The most distinctive residue of this site was a lysine on one of the target's loops, met in the starting nanobody by a tyrosine, a tryptophan and an aspartate. The target was a DUF4336 domain-containing protein from Gammaproteobacteria. All structures and outcomes here were computed, and none has been checked by experiment.

Target sequence: MSQTSRKLTESLTTFGITAMEKLAENLWFHDHMARFDDGRKLPLRLTVAKLQDGKLWLHAPTPLSDELKESLAELGTVGYLFCGNNLHNMWLLEWVDAYPDAEVWITPGIPQKLPELENYRVFQENPWTDDFDTVSMQGVPLFDETAFLHRSSQSLIVTDMVQNHIRNGVYIAPPLLKEGTIKDQDAFKDYVSQISAWDFQRIVITHGANIEKSAKEEFLRICEPFGDQ

Starting nanobody: QVQLQESGGGLVQAGGSLRLSCAASGSDLDILYSGWYRQAPGKQRELVAHSLLGGMTYYADSVKGRFTISRDNAKNTVYLQMNSLKPEDTAVYYCNAFVVSENEPASDYWGQGTQVTVSS

This is the structural model for those sequences.
């Protein structure tokens, strides 16, 4: 029964339906195409890591489905929900309802946007030092984004800072290149500098294709406007 | 070649409303990000509003609750609805967009600006 069920699940994921896919040892993703009332479409990515404590860490929750719940149950216990920045909160509450024992971790701007969220921690210091290096944006209230280096896979996990478009390639979220977004230029340069010093061979993003080739080179190229990073 | 053209500016009394439009012209456009900025005489240009991927919005504190950014992807047009206008909203308003077109990589484009004057 379970072997047949696993084969069917794996077969369905290979036919292009949204599914949990493996990126590396202890690292997976789920893609979802969000569709809005005004006809807009937005690809979304949930990233999942199994931490050394045996619990699942979930980054940028997407809409929750029964298929997704079943896939997660095969991987482990959902321990941690992380909104990667101040914008990726739209589906958080349904995950909190479905996984009441999971710790909810958010960025500083979420409480004002989601006042009904009651039990959470605002990310300040990395509690997962066995699995990740981290740095958080300072002085960028649009995003307040936290970057994660998943050391064992050399994967940089970001939320909206790095974008990838099929006709344009890899680029920095344009608001970061405009006046008014970065309130503390020195802090942002330090944020970029810290990431630039990390060893990574992949960038995991929330919108569009992950960067699987020349990841460090691409990051350094798109961050050139921020000076000696 | 992408061009942005603002319209809808003008003279209005305090408390009034205006709707600015920004039409993007070009072939096979995909507007990835857009925004409105403004510049009053003798001041630096400042952010008014962003329209981000997925239509998420962000507003400067000075306009939050009074201004609404939106867009119509079928017309490749971005809008700024400005309500409860104040004399301090007087400025040239600029449309900005990060756009992919058929034969060009994505680039930032700016409109020429439209004057909004709010009289007391």
């Amino acid at each position: 029964m379970s072997q047949t069920s696993r084969k069917l699940t794996e077969s369905l994921t290979t036919f292009g339906i949204t599914a949990m896919e493996k990126l590396a040892e202890n690292l997976w993703f789920h893609d979802h195409m969000a569709r809005f009332d005004d006809g807009r479409k937005l690809p979304l990515r949930l990233t999942v890591a199994k931490l050394q404590d045996g619990k699942l860490w979930l980054h940028a929750p997407t809409p929750l489905s029964d298929e997704l719940k079943e896939s997660l149950a095969e991987l482990g216990t959902v321990g941690y929900l992380f909104c990667g920045n101040n914008l990726h909160n739209m589906w958080l509450l349904e995950w909190v309802d479905a996984y009441p024992d999971a710790e909810v971790w958010i960025t500083p701007g979420i409480p004002q946007k989601l006042p009904e969220l009651e039990n959470y921690r605002v990310f300040q210091e990395n509690p997962w030092t066995d699995d990740f290096d981290t740095v958080s944006m300072q002085g960028v209230p649009l995003f307040d984004e936290t970057a994660f280096l998943h050391r064992s896979s050399q994967s940089l996990i970001v939320t909206d800072m790095v974008q990838n478009h099929i006709r344009n390639g890899v680029y920095i979220a344009p608001p970061l290149l405009k006046e008014g977004t970065i309130k503390d230029q020195d802090a942002f340069k330090d944020y970029v500098s810290q990431i630039s010093a990390w060893d990574f061979q992949r960038i995991v993003i929330t919108h569009g294709a992950n960067i699987e080739k020349s990841a460090k080179e691409e990051f350094l190229r798109i961050c050139e406007p921020f000076g000696d990073q | 070649q992408v061009q942005l053209q603002e319209s809808g500016g003008g003279l209005v009394q305090a408390g009034g409303s205006l709707r600015l439009s920004c039409a993007a012209s070009g072939s096979d456009l995909d507007i990835l990000y857009s925004g409105w900025y403004r510049q009053a005489p003798g001041k630096q240009r400042e952010l008014v509003a962003h329209s981000l991927l997925g239509g998420m919005t962000y507003y400067a504190d000075s306009v939050k609750g009074r201004f609404t950014i939106s867009r119509d992807n079928a017309k490749n047009t971005v809008y700024l609805q400005m309500n409860s206008l104040k004399p301090e909203d007087t400025a040239v308003y600029y449309c900005n967009a990060f756009v992919v077109s058929e034969n060009e990589p994505a680039s930032d484009y700016w409109g020429q600006g439209t004057q909004v004057t709010v009289s007391s």

Numbering runs sequentially along each chain, with no antibody scheme. That lysine was the target's Lys178. Elsewhere, the nanobody's CDR1 lay near the target's Gln163, His165 and Pro174, and CDR2 near Leu42, Leu87 and His207. Every mutation was in the binder, and each variant was built on and compared with the template, meaning the best design so far.

## Variant 1: positions 28 and 33

Mutating aspartate 28 to tyrosine and tyrosine 33 to valine, both in CDR1, made the modelled interface deteriorate sharply. Asp28 had formed a salt bridge with the target's Arg167. Tyr33 had hydrogen-bonded to Gln163 and rested against Tyr171, Ala173, Pro174 and Pro175. The variant could not be placed reliably, so its contacts were unknown. Losing the charge or the polar ring could each have contributed.

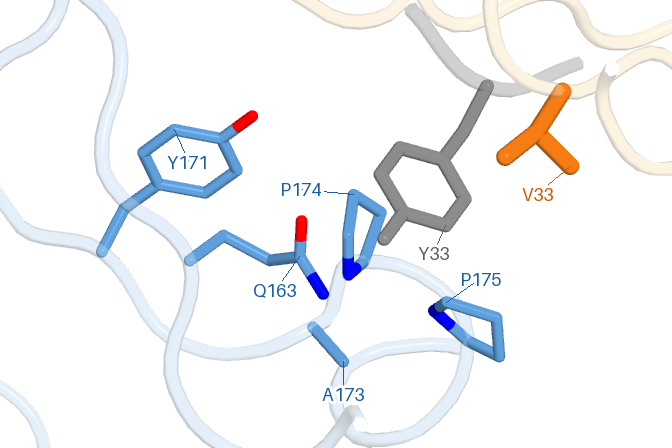
Tyrosine 33 to valine near the target's Gln163, Tyr171, Pro174 and Pro175, with the old side chain gray, the new one orange and target residues blue. Here and below, any dashes link polar atoms that lie close in one sampled model; the text goes by what most predictions agree on, which may be fewer bonds.

## Variant 2: positions 32 and 105

With leucine 32 to phenylalanine in CDR1 and proline 105 to tyrosine in CDR3, the modelled interface deteriorated badly. Leu32 had sat against the target's His165 and Tyr171, whereas Phe32 found no consistent partner. Tyr105 lay against Arg167 and Asn168, where proline had only grazed the latter. Despite gains elsewhere, CDR1 lost its salt bridge to Arg167 and hydrogen bond to His165, suggesting that the added bulk displaced it.

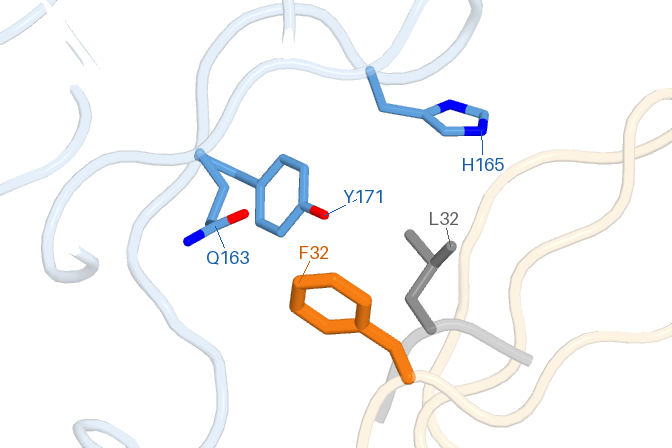
Leucine 32 to phenylalanine beside the target's Gln163, His165 and Tyr171.

## Variant 3: positions 53 and 55

Leucine 53 to phenylalanine and glycine 55 to valine, both in CDR2, improved the modelled interface. Phe53 kept leucine's partners, the target's Leu42 and His207. Gly55 had merely brushed Arg40, but Val55 reached Phe36, Leu42 and Met90. Covering that hydrophobic patch plausibly outweighed the loss of the binder's Asp28 salt bridge and Asp30 hydrogen bond. Framework Tyr37 also gained a hydrogen bond to the target's Thr181. This variant became the template.

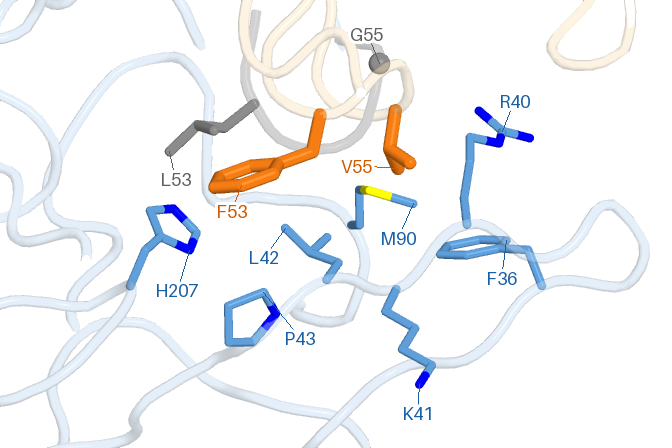
Leucine 53 to phenylalanine and glycine 55 to valine among the target's Phe36, Leu42, Met90 and His207.

## Variant 4: positions 53 and 102

Phenylalanine 53 to tryptophan, paired with glutamate 102 to isoleucine in CDR3, brought a steep deterioration in the modelled interface. Trp53 left the target's His207 and lay along Lys41, Leu42 and Pro43, with a backbone hydrogen bond to Arg40. The indole may have been too large for the original spot. Position 102 scarcely reached Arg167 before or after, though removing a negative charge near an arginine could also have mattered.

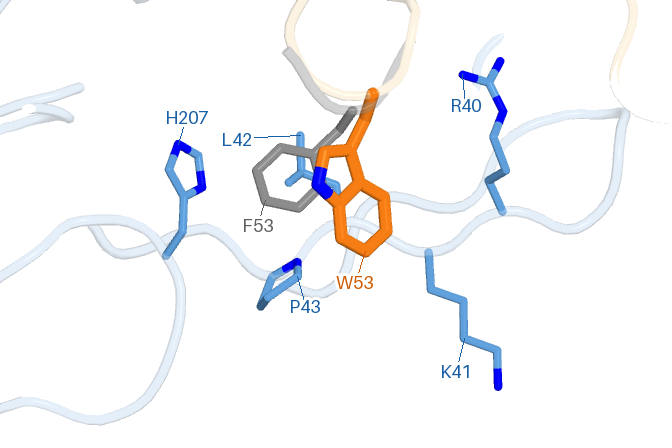
Phenylalanine 53 to tryptophan with the target's Arg40, Lys41, Leu42, Pro43 and His207.

## Variant 5: positions 52 and 53

The CDR2 pair leucine 52 to isoleucine and phenylalanine 53 to tryptophan caused the modelled interface to deteriorate. Position 52 traded the target's Asp160 for Leu87 and Phe143, seemingly suitable company for isoleucine. Trp53, however, again sat against Leu42 and Pro43 and missed His207, reinforcing the suspicion that it fitted poorly.

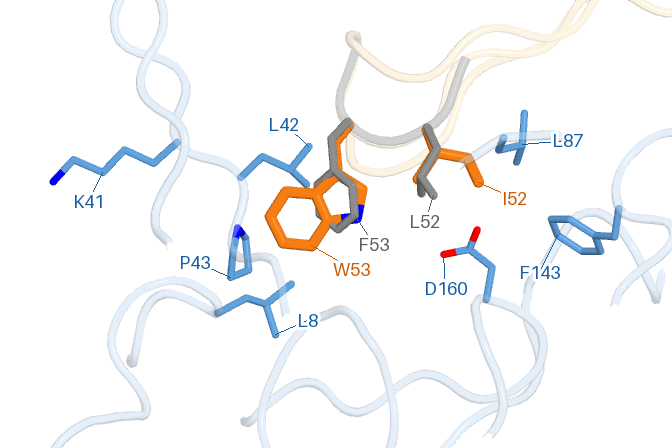
Phenylalanine 53 to tryptophan and leucine 52 to isoleucine near the target's Leu42, Pro43, Leu87, Phe143 and Asp160.

## Variant 6: positions 52 and 53

When leucine 52 to isoleucine came with phenylalanine 53 to leucine, the modelled interface deteriorated as well. Leu53 held on to the target's Leu42 and His207, but Ile52 left Asp160 and hardly met Leu87. The binder's Met56 also lost His207. Branching closer to the backbone at position 52 may have altered how the loop settled.

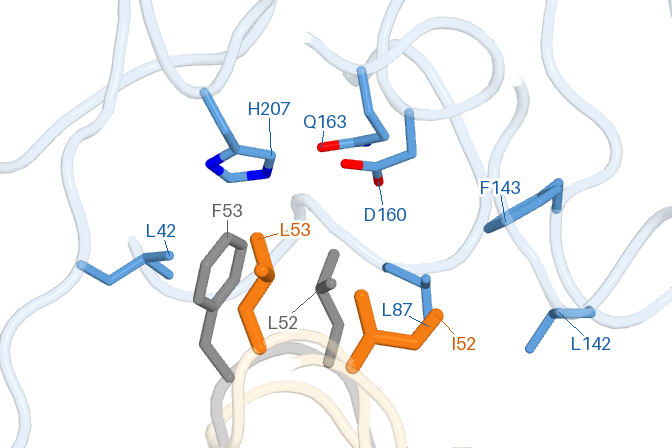
Phenylalanine 53 to leucine and leucine 52 to isoleucine near the target's Leu42, Leu87, Asp160 and His207.

## Variant 7: positions 54 and 101

The next variant carried glycine 54 to alanine in CDR2 and serine 101 to asparagine in CDR3, and its modelled interface deteriorated. Gly54 had made a backbone hydrogen bond to the target's Arg40, and Ser101 one to Arg167. Neither replacement kept a stable contact, and the binder's Val100 came away from Arg167. Glycine permits backbone angles that alanine disfavors, which might explain the loss at Arg40.

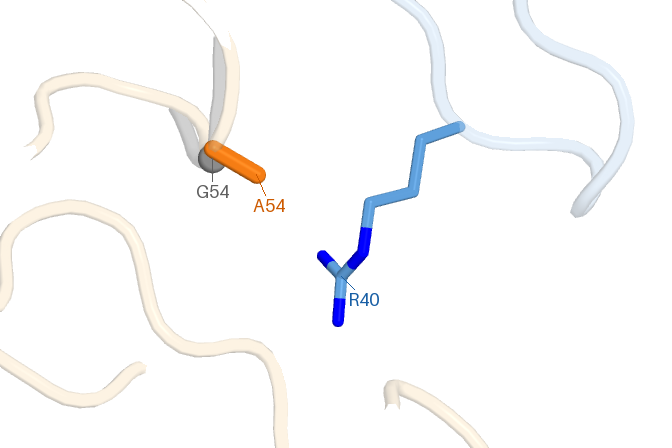
Glycine 54 to alanine beside the target's Arg40.

## Variant 8: positions 52 and 53

Combining leucine 52 to isoleucine with phenylalanine 53 to glutamate made the modelled interface deteriorate severely. Ile52 only skimmed the target's Leu87 and Phe143, while Glu53 kept Leu42 but lost His207. The binder's Asp28 regained its salt bridge, but the hydrogen bonds from Tyr33 and Tyr37 disappeared. This differed from variant 6 only at position 53, so glutamate accounted for the steeper decline, probably because a charge is costly against nonpolar surface.

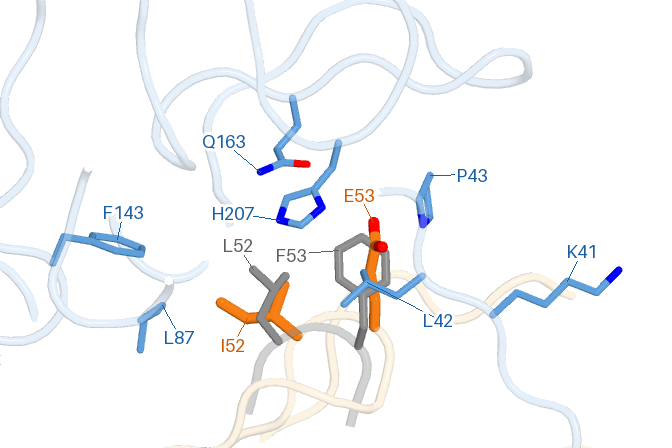
Phenylalanine 53 to glutamate and leucine 52 to isoleucine near the target's Leu42, Leu87, Phe143 and His207.

## Variant 9: positions 32 and 108

A large deterioration of the modelled interface followed leucine 32 to phenylalanine plus aspartate 108 to phenylalanine in CDR3. In the template, Leu32 had touched the target's His165 and Asp108 had paired with Lys178. No dependable binding arrangement emerged. Phenylalanine cannot form that salt bridge, but Phe32 had already featured in one decline, so the cause remained ambiguous.

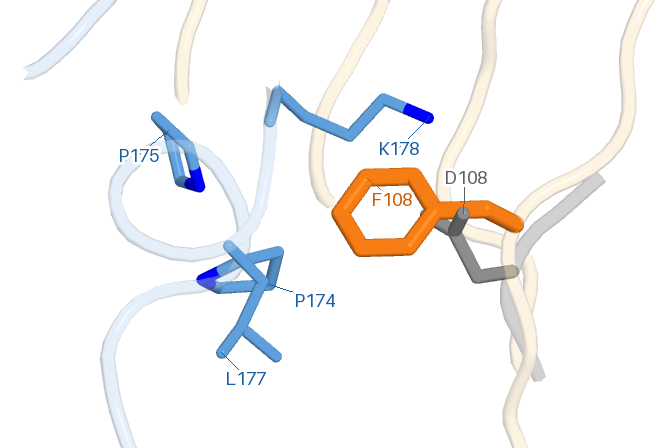
Aspartate 108 to phenylalanine near the target's Pro174, Pro175, Leu177 and Lys178.

## Variant 10: positions 32 and 33

After leucine 32 to methionine and tyrosine 33 to leucine, the modelled interface deteriorated greatly. Met32 preserved the contact with the target's His165. Leu33 kept Pro174 but gave up Pro175 and Gln163, including the hydrogen bond. That pointed toward position 33, where a purely aliphatic side chain had nothing to offer the glutamine's amide.

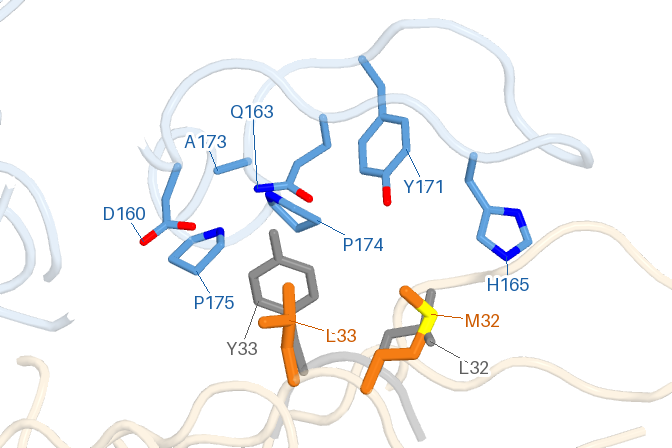
Tyrosine 33 to leucine and leucine 32 to methionine near the target's Gln163, His165, Pro174 and Pro175.

## Variant 11: positions 53 and 101

Phenylalanine 53 to leucine with serine 101 to tryptophan left the modelled interface essentially unchanged. Leu53 stayed on the target's Leu42 and added a backbone hydrogen bond to Arg40, while the binder's Leu52 picked up His207. Trp101 had no lasting contact, and both it and Val100 missed Arg167. Those losses seemed tolerable, casting more suspicion on Ala54 in variant 7. The tolerance of Leu53 likewise hinted that Val55 had mattered in variant 3. The template was retained.

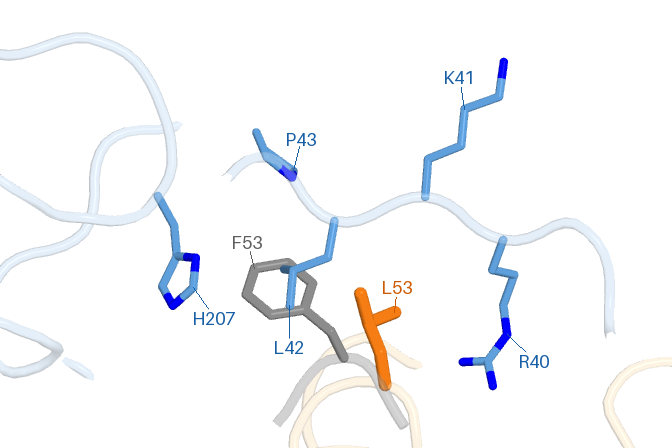
Phenylalanine 53 to leucine with the target's Arg40, Leu42 and His207.

## Variant 12: positions 100 and 108

Two CDR3 mutations, valine 100 to proline and aspartate 108 to asparagine, made the modelled interface deteriorate drastically. Val100 had leaned on the target's His165 and Arg167, and Asp108 had balanced Lys178. The variant's position on the target was too uncertain to interpret. Proline may have distorted the loop, and asparagine removed the charge while keeping roughly the same shape.

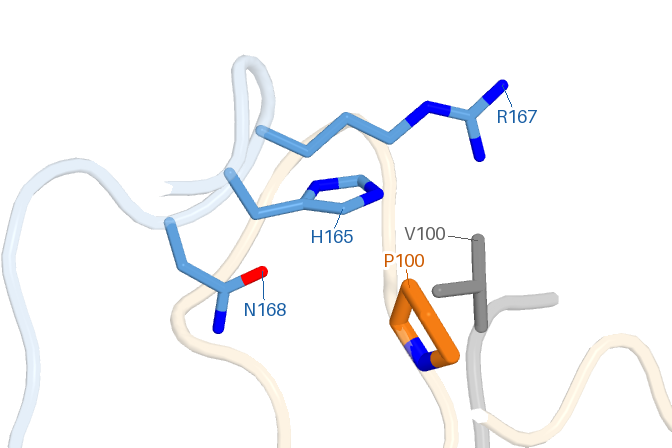
Valine 100 to proline near the target's His165, Arg167 and Asn168, with the variant laid onto the earlier design's pose.

## Variant 13: positions 33 and 53

The modelled interface deteriorated heavily with tyrosine 33 to isoleucine and phenylalanine 53 to valine. The original rings had engaged the target's Gln163, Pro174 and Pro175 on one side and Leu42 and His207 on the other. With both replaced by smaller branched residues, no trustworthy complex was predicted. This fitted the earlier aliphatic substitutions at position 33, though Val53 may also have been too short.

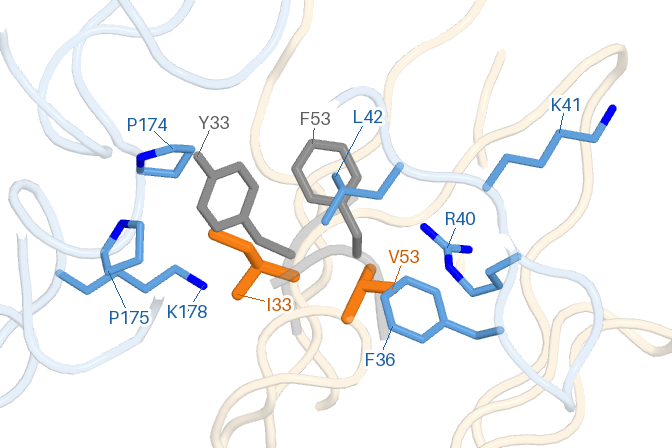
Tyrosine 33 to isoleucine and phenylalanine 53 to valine near the target's Phe36, Leu42, Pro174 and Pro175.

## Variant 14: positions 96 and 105

Asparagine 96 to leucine and proline 105 to histidine, both in CDR3, produced a major deterioration of the modelled interface. Leu96 still touched the target's Lys178, and His105 settled against Asn168, which proline had barely reached. These local contacts did not explain the decline. Farther away, the binder's Asp28 and Asp30 recovered their polar contacts, but Tyr33 lost Gln163 and Tyr37 lost Lys178, suggesting an unfavorable shift of the whole nanobody.

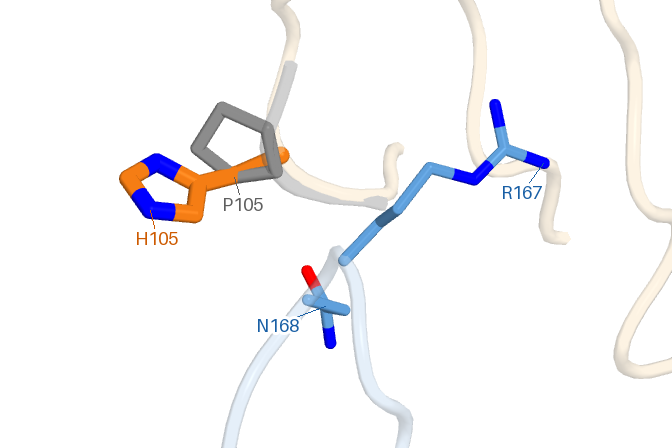
Proline 105 to histidine beside the target's Arg167 and Asn168, with the old binder laid onto the new pose.

## Variant 15: positions 50 and 56

With histidine 50 to isoleucine and methionine 56 to tyrosine in CDR2, the modelled interface held about level. Ile50 kept the target's Leu142 and Pro175. Tyr56 kept Leu87, His88 and His207 and added a hydrogen bond to His88, while the binder's Leu47 lost Leu142. Both positions apparently accepted different chemistry provided the same surface stayed covered. The template did not change.

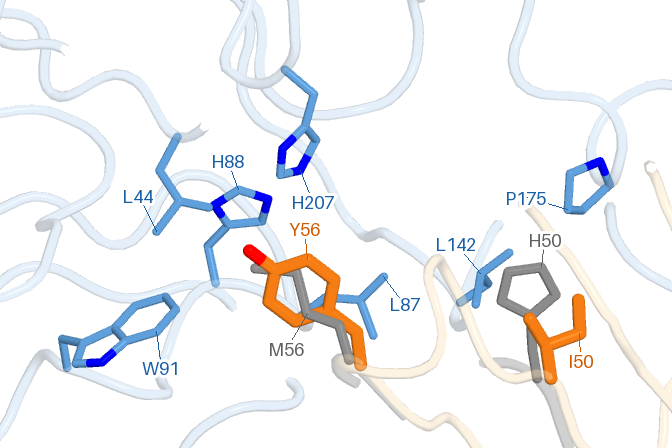
Methionine 56 to tyrosine and histidine 50 to isoleucine near the target's Leu87, His88, Leu142, Pro175 and His207.

## Variant 16: positions 33 and 101

Tyrosine 33 to histidine and serine 101 to threonine improved the modelled interface. His33 retained the hydrogen bond to the target's Gln163 and the contact with Pro174, although it lost Pro175. Unlike valine, leucine or isoleucine, it still offered a polar ring. Thr101 preserved the backbone hydrogen bond to Arg167. Elsewhere, the binder's Tyr37 gained contact with Glu179 and Val55 lost Leu42. These small changes did not clearly explain the gain, and neither mutation was tested alone. Both were carried forward.

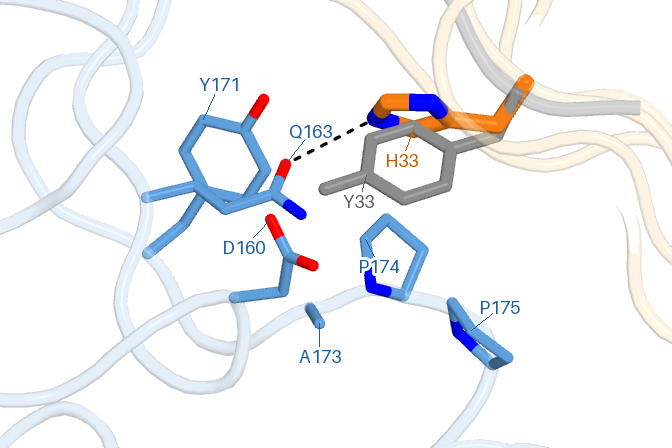
Tyrosine 33 to histidine near the target's Gln163, Pro174 and Pro175.

## What the target wants from a binder

Variant 16 was the best design overall, carrying His33, Phe53, Val55 and Thr101. Its modelled interface was confidently predicted and greatly improved over the start.

Final nanobody: QVQLQESGGGLVQAGGSLRLSCAASGSDLDILHSGWYRQAPGKQRELVAHSLFGVMTYYADSVKGRFTISRDNAKNTVYLQMNSLKPEDTAVYYCNAFVVTENEPASDYWGQGTQVTVSS

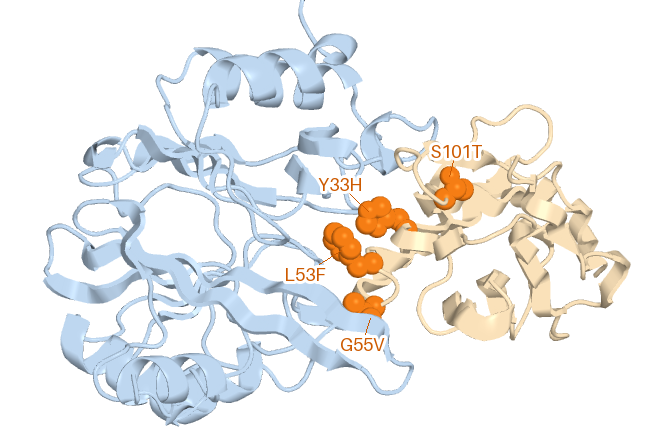
The whole final complex, with the target pale blue, the binder pale orange and side chains that differ from the start as orange spheres.

The predictions favored a polar ring at binder position 33, able to hydrogen-bond to the target's Gln163 while resting on Pro174. In CDR2, they favored phenylalanine or leucine at 53 against Leu42, Val55 against Phe36, and keeping Leu52 and Gly54, the latter bonded through its backbone to Arg40. Positions 50 and 56 were more permissive, and threonine at 101 maintained the backbone link to Arg167.

Around the target's Lys178, they favored keeping the binder's negative Asp108, with Tyr37, Asn96 and Trp110 alongside. The salt bridge from binder Asp28, by contrast, appeared dispensable.

They disfavored aliphatic residues at 33, tryptophan or glutamate at 53, isoleucine at 52, phenylalanine at 32, loss of the charge at 108, and rings replacing Pro105. Because mutations always came in pairs, most of these preferences remain inferences about predicted binding.